Engineer: The target is an N-acetylglutamate synthase-like GNAT family acetyltransferase from Bacteroidota.

Target sequence: MVKHNCIGIRRYVAHDKLQLIMTLELLVPAFFAPEEVDDFAAYLDQETEDYFVAELKGKVIGAGGINYGLDGETGIISWDFVHPDYRGHGVGSALLSHRLHILQATKGIRTVTVRTSQMAYQFYERHGFCLREIQKDFWSEGYDMYFMTLDL

Starting 67-residue minibinder: QVYRFSPRSREISERALDLLAQGKFGEFRRYVRAHRDEIDDEDLATLIEAEEAYMRAPGRYYKHAAR

Co-folded model of the target and the binder:
């Protein structure tokens, strides 16, 4: 939770796209490879299922979503990021908790998964996710994939 | 073993895998979900494995990434 009670979580709408892309670009190259910006743009255009935006006083400060596995039992945490000026203030936790609540209330979902990086995996670990697999240079050279799961 | 051989389930699964081979991951997922009731357990297991392989392959065109 952000220190103030002003943070709002709402569903993504198409008008958010440009602001979200600009926000993600601020995290290149420290947390995302440059190639991932186009990947995110395509995700927003074609692959959202449940995608959420965090706002503070009308400013978009983070985002993250859920996709659903084909087995009907898996929730997939997708495309999480927080504006760099707002990291460490509970925004990521608010976005994740919101989505975990949805998944816990969704009939049939037994497992939550995330594919993250060596730079971010500890955040998910603190929220109960367990590391299952690492693939070196998966996202791009220097950006490893950490596959993590949480049983509900 | 004979139950694995459902022509309708196999037809749907092959169409789904064709979408995946074209790199249309989102369409693949939506197609499988739309036809779930017509896919037997063995074909579904194959599609789930294909989904996982696609998501694990380095350099794939479309990913679910979280940071």

How does the binder sit?

Analyst: Its helices 2 and 3 gather around target L70, with arginines reaching target E49 and Q46. Its C-terminal tail runs past target W79, R115 and W139. These structures and every change in binding are predictions, not measurements. Each trial mutates the template, the best design so far.

Engineer: Would L44→Y be a gain or a loss for binding?

Analyst: Neither, as predicted, so the template stays. In helix 3, leucine only grazes target L70, while tyrosine hydrogen-bonds to its backbone. The tail trades some contacts for another, with no net benefit.

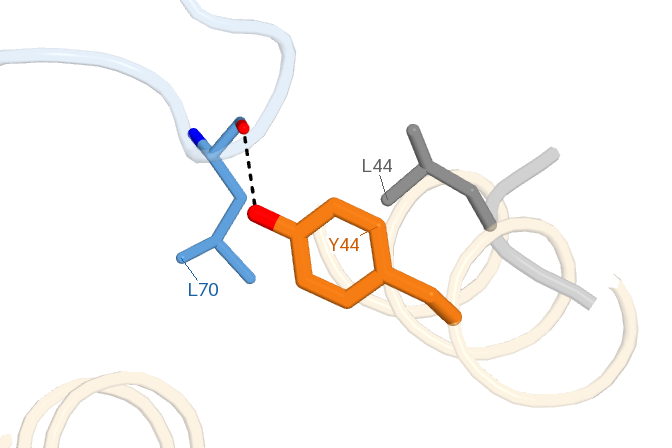
L44→Y beside target L70, with the old side chain gray, the new one orange and target residues blue. These views use one predicted model apiece and draw its polar contacts as dashes; some don't hold up in repeat predictions, and the text doesn't count them.

Engineer: What is the predicted effect of Y62→N?

Analyst: Improvement, and it is carried forward. This tail tyrosine rests against target Y43. Asparagine instead hydrogen-bonds to target D39, contacts W79 and W139, and bonds to W79 through its backbone. A compact polar group seems to suit this acidic spot, though the rest of the tail also resettles.

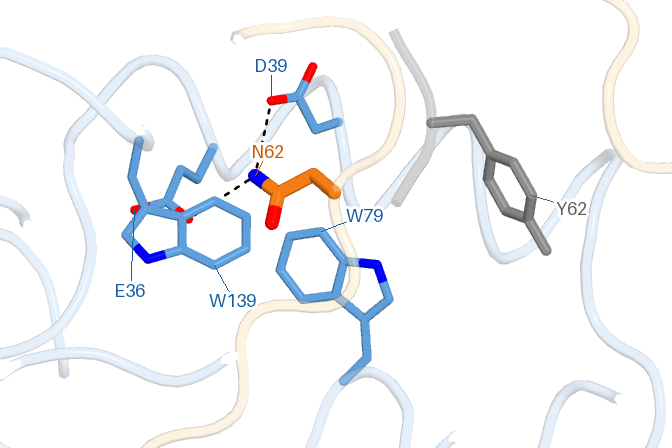
Y62→N near target D39, W79 and W139, with the old binder laid onto the new pose.

Engineer: Do G26→L, E27→K, F28→I and A65→V together enhance affinity?

Analyst: No, predicted affinity is diminished, and we drop them. In helix 2, L26 gains contact with target E47 and E49, K27 finds no lasting partner, and I28 still meets L70. In the tail, A65 lies against target D80 and Y124, with backbone bonds to R115 and T116, all of which valine loses. The binder also shifts, so no single mutation can be blamed.

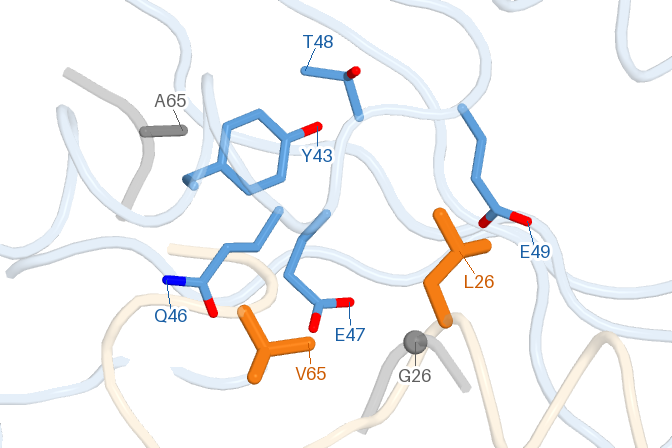
A65→V and G26→L near target Y43, E47 and E49, with the old binder laid onto the new pose.

Engineer: Might R56→A be expected to bind more poorly?

Analyst: Yes, poorer binding is expected, so arginine stays. From the end of helix 3 it forms a salt bridge with target E133, which alanine cannot replace. Some contacts with target L70 also go. Both losses may matter in this template.

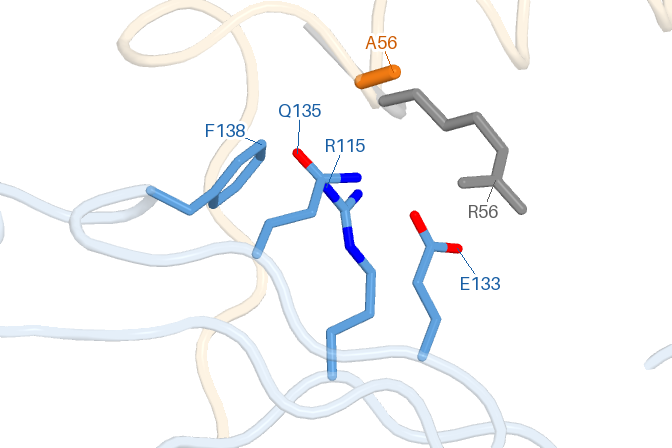
R56→A near target R115, E133, Q135 and F138.

Engineer: How would A65→N change engagement with the target?

Analyst: It weakens predicted engagement and is not kept. Like valine, asparagine gives up alanine's backbone bonds to target R115 and T116 and its fit against D80 and Y124. This pose probably leaves little room for a larger side chain.

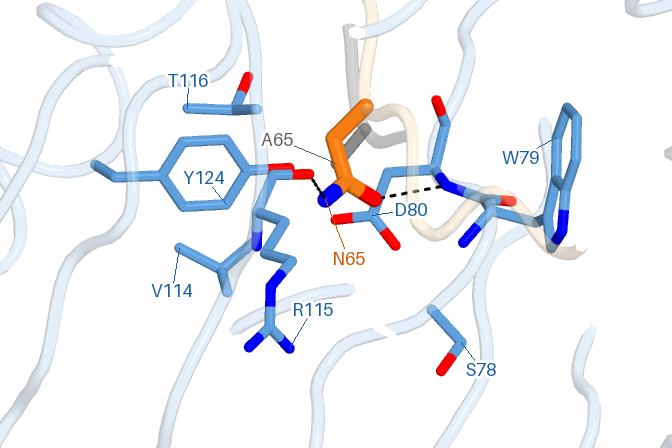
A65→N among target D80, R115, T116 and Y124.

Engineer: Could R30→H with R33→Y weaken the interaction?

Analyst: Yes, it likely weakens it greatly, so both arginines remain. In helix 2, R30 bonds to the backbone of target Q46, while R33 pairs with E49 and bonds to the Y68 backbone. Losing their reach and charge near an acidic patch is a plausible cause, but the variant has no reliable pose to inspect.

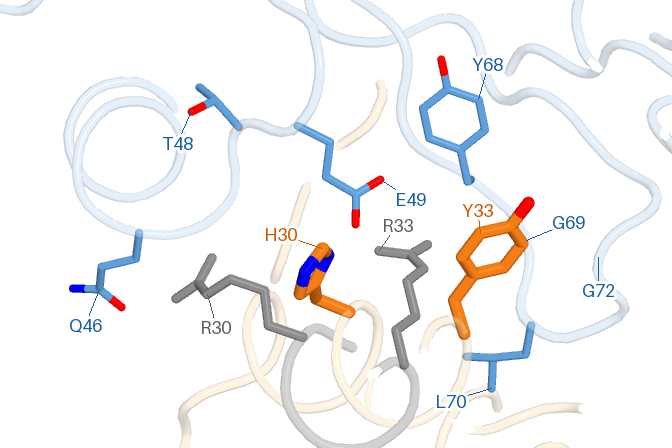
R30→H and R33→Y near target Q46, E49 and Y68.

Engineer: Would N62→D be a gain or a loss?

Analyst: Neither in the prediction, and asparagine stays. Aspartate lacks the hydrogen bond to target D39 and only brushes W79 and W139. That this costs so little suggests the D39 bond alone does not explain asparagine's advantage over tyrosine.

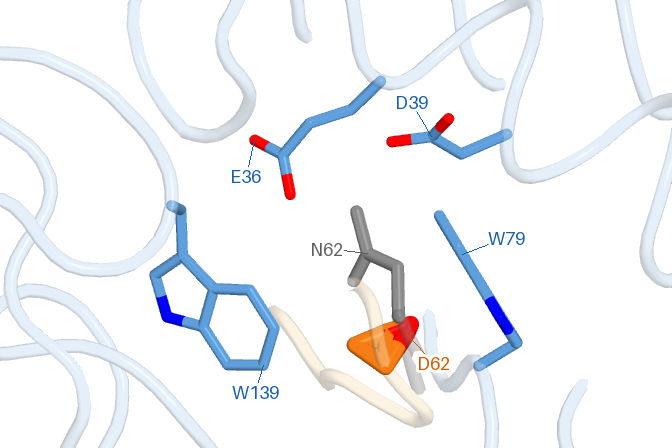
N62→D near target E36, D39, W79 and W139.

Engineer: How would you sum up G26→L with R67→E?

Analyst: A steep predicted decline, so neither is kept. G26 sits lightly by target Q46 and E47, and the terminal R67 now lies against F123. Added bulk or reversed charge could be responsible, but the modelled pose is too uncertain to say.

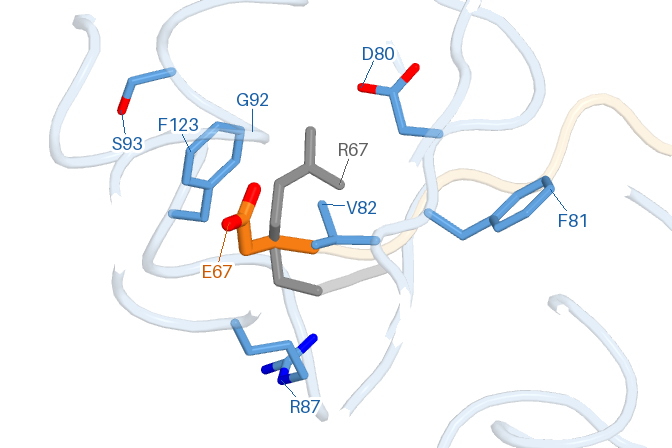
R67→E near target D80, R87 and F123.

Engineer: Does H64→Y show enhanced affinity over the template?

Analyst: Yes, predicted affinity is enhanced, and this becomes the template. The tail histidine bonds to target E36 and touches F32, S117 and W139. The pose shifts, and tyrosine settles against target Y43, N67, I76 and S78, where histidine sat in the starting design. The larger ring may fill that site better.

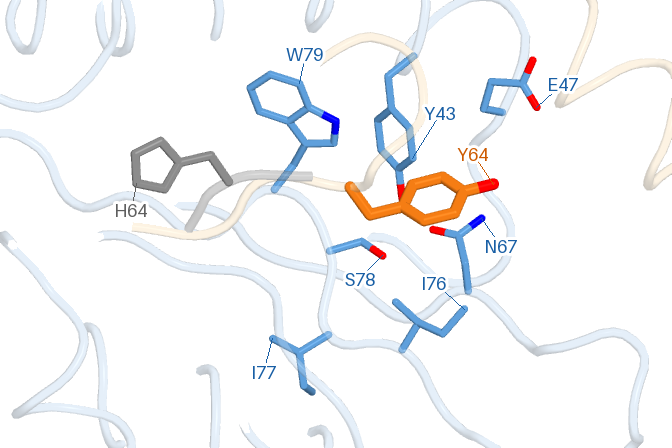
H64→Y among target Y43, N67, I76 and S78, with the old binder laid onto the new pose.

Engineer: Might M55→L with A57→S bind more poorly?

Analyst: No, it should bind better, and both carry forward. In helix 3, L55 keeps methionine's backbone bond to target R115 but loses the packing there. Just past the helix, serine skims target F138 much as alanine does. Binder N62 gains contact with target Y43, but the contacts do not clearly explain the gain.

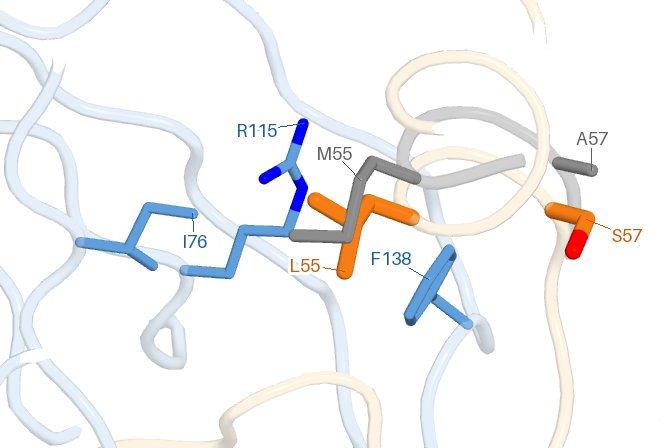
M55→L and A57→S near target I76, R115 and F138.

Engineer: What would V32→M do to engagement?

Analyst: It is predicted to weaken it sharply, so valine stays. Both side chains reach target L70 from helix 2, but with methionine, binder R33, E51 and L55 lose hydrogen bonds to target Y68, L70 and R115. The longer chain may disturb how both helices sit.

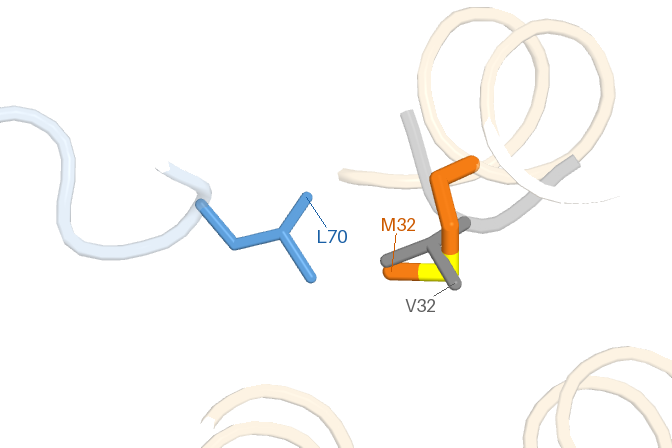
V32→M beside target L70.

Engineer: Could E51→D with E52→Q weaken the interaction?

Analyst: Yes, a large weakening is likely, and both are discarded. In helix 3, the shorter D51 still touches target L70 and bonds to its backbone. Neutral Q52 loses the salt bridge to target R115, and binder R30 loses one to E47. Lost charge pairing may be the cause, but neither mutation appears alone.

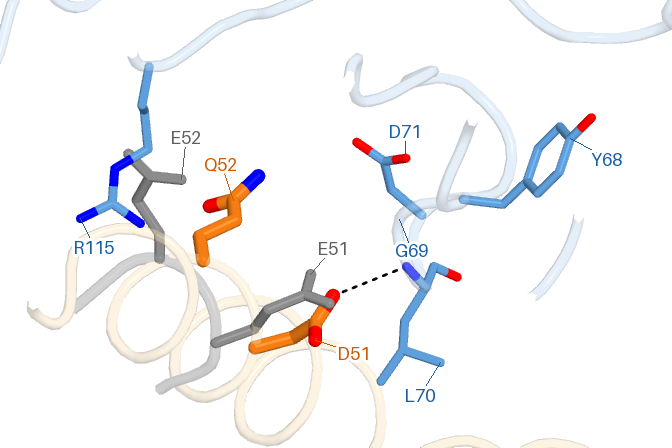
E51→D and E52→Q near target L70, D71 and R115.

Engineer: Is Y61→P a gain or a loss?

Analyst: A predicted gain, and it joins the template. This tail tyrosine bonds to target D39 through its backbone, whereas proline packs against D39. Neighboring binder N62 gains hydrogen bonds to target E36, D39 and W139. Proline's restricted backbone may hold the loop in a shape that offers those bonds.

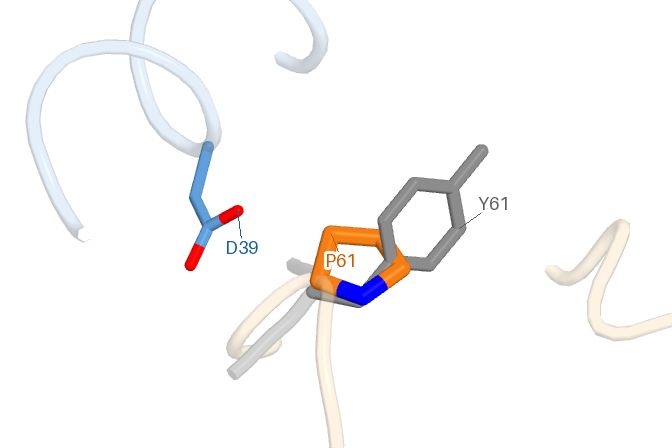
Y61→P beside target D39.

Engineer: What is the verdict on F25→L?

Analyst: A large predicted decline, so the template stands. Either side chain in helix 2 makes only glancing contact with target E47. Farther away, binder P61 loses its contact with target D39, and N62 its bond to W139. The effect may be indirect, since local contacts do not explain it.

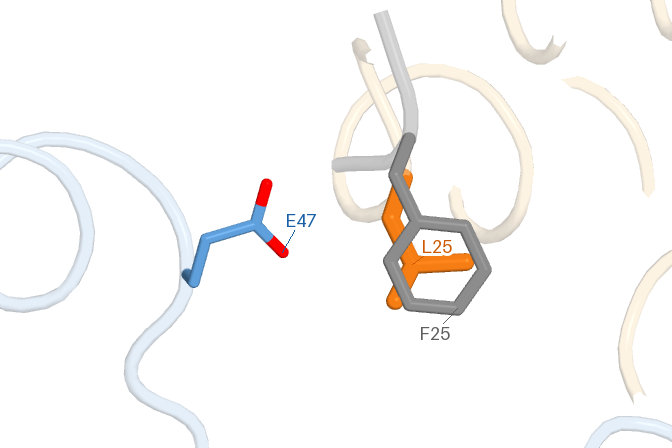
F25→L beside target E47.

Engineer: Does L44→Y enhance affinity in the present template?

Analyst: No, predicted affinity is again comparable, and leucine stays. Leucine has no stable target contact here, while tyrosine both leans on target L70 and bonds to its backbone. Extra contact need not bring a net gain.

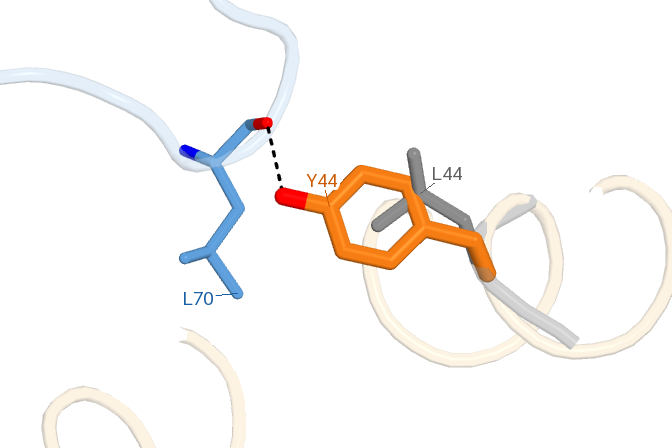
L44→Y beside target L70.

Engineer: Might F25→L, R29→K, L44→Y and R56→A together bind more poorly?

Analyst: No, they should bind better, and all are adopted. In helix 2, L25 stays marginal beside target E47, while K29 preserves arginine's salt bridge to E49 and its bond to the Y68 backbone. In helix 3, Y44 adds its contacts with target L70, and A56 loses the E133 salt bridge but keeps a backbone bond to Q135. Separately, F25→L and R56→A score as predicted losses and L44→Y as neutral, while R29→K never appears alone. The gain belongs to the combination, and the contacts do not reveal why.

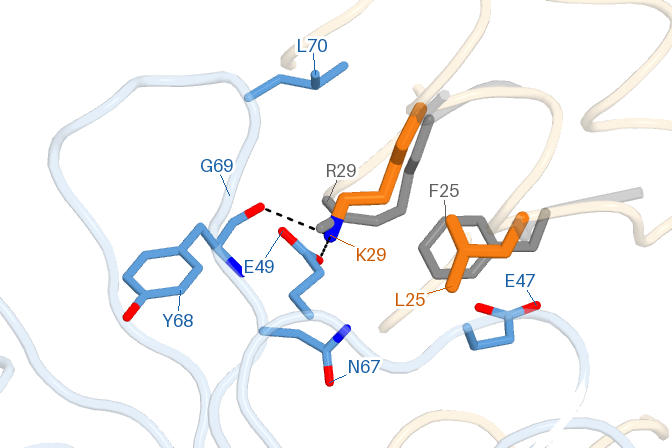
R29→K and F25→L near target E47, E49 and Y68.

Engineer: Which design is best overall?

Analyst: That one. It has a confidently modelled interface and is predicted to bind far better than the starting design.

Its sequence: QVYRFSPRSREISERALDLLAQGKLGEFKRYVRAHRDEIDDEDYATLIEAEEAYLASPGRPNKYAAR

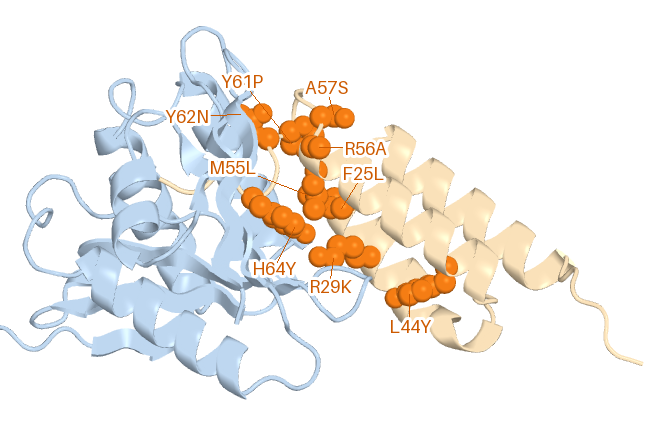
The whole final complex, with the target pale blue, the binder pale orange and side chains that differ from the start as orange spheres.

Engineer: So what does this target want from a binder?

Analyst: The predictions favor nonpolar packing around target L70, supplied by binder F28, a compact V32 and I48, with E51 bonding to the L70 backbone. They favor long, positive side chains at binder 29, 30 and 33, facing target E49 and the backbones of Q46 and Y68.

In the tail, they favor proline at 61 against target D39, a small polar residue at 62, tyrosine at 64 by target Y43 and I76, and alanine at 65. Binder A65, A66 and R67 make backbone bonds to target W79, R115 and D80, and R67 pairs with E36.

They disfavor methionine at 32 and larger residues at 65. The paired changes R30→H with R33→Y, E51→D with E52→Q, and G26→L with R67→E also look best avoided. Positions 25 and 56 depend on context, since mutations that fare poorly alone appear together in the best predicted design.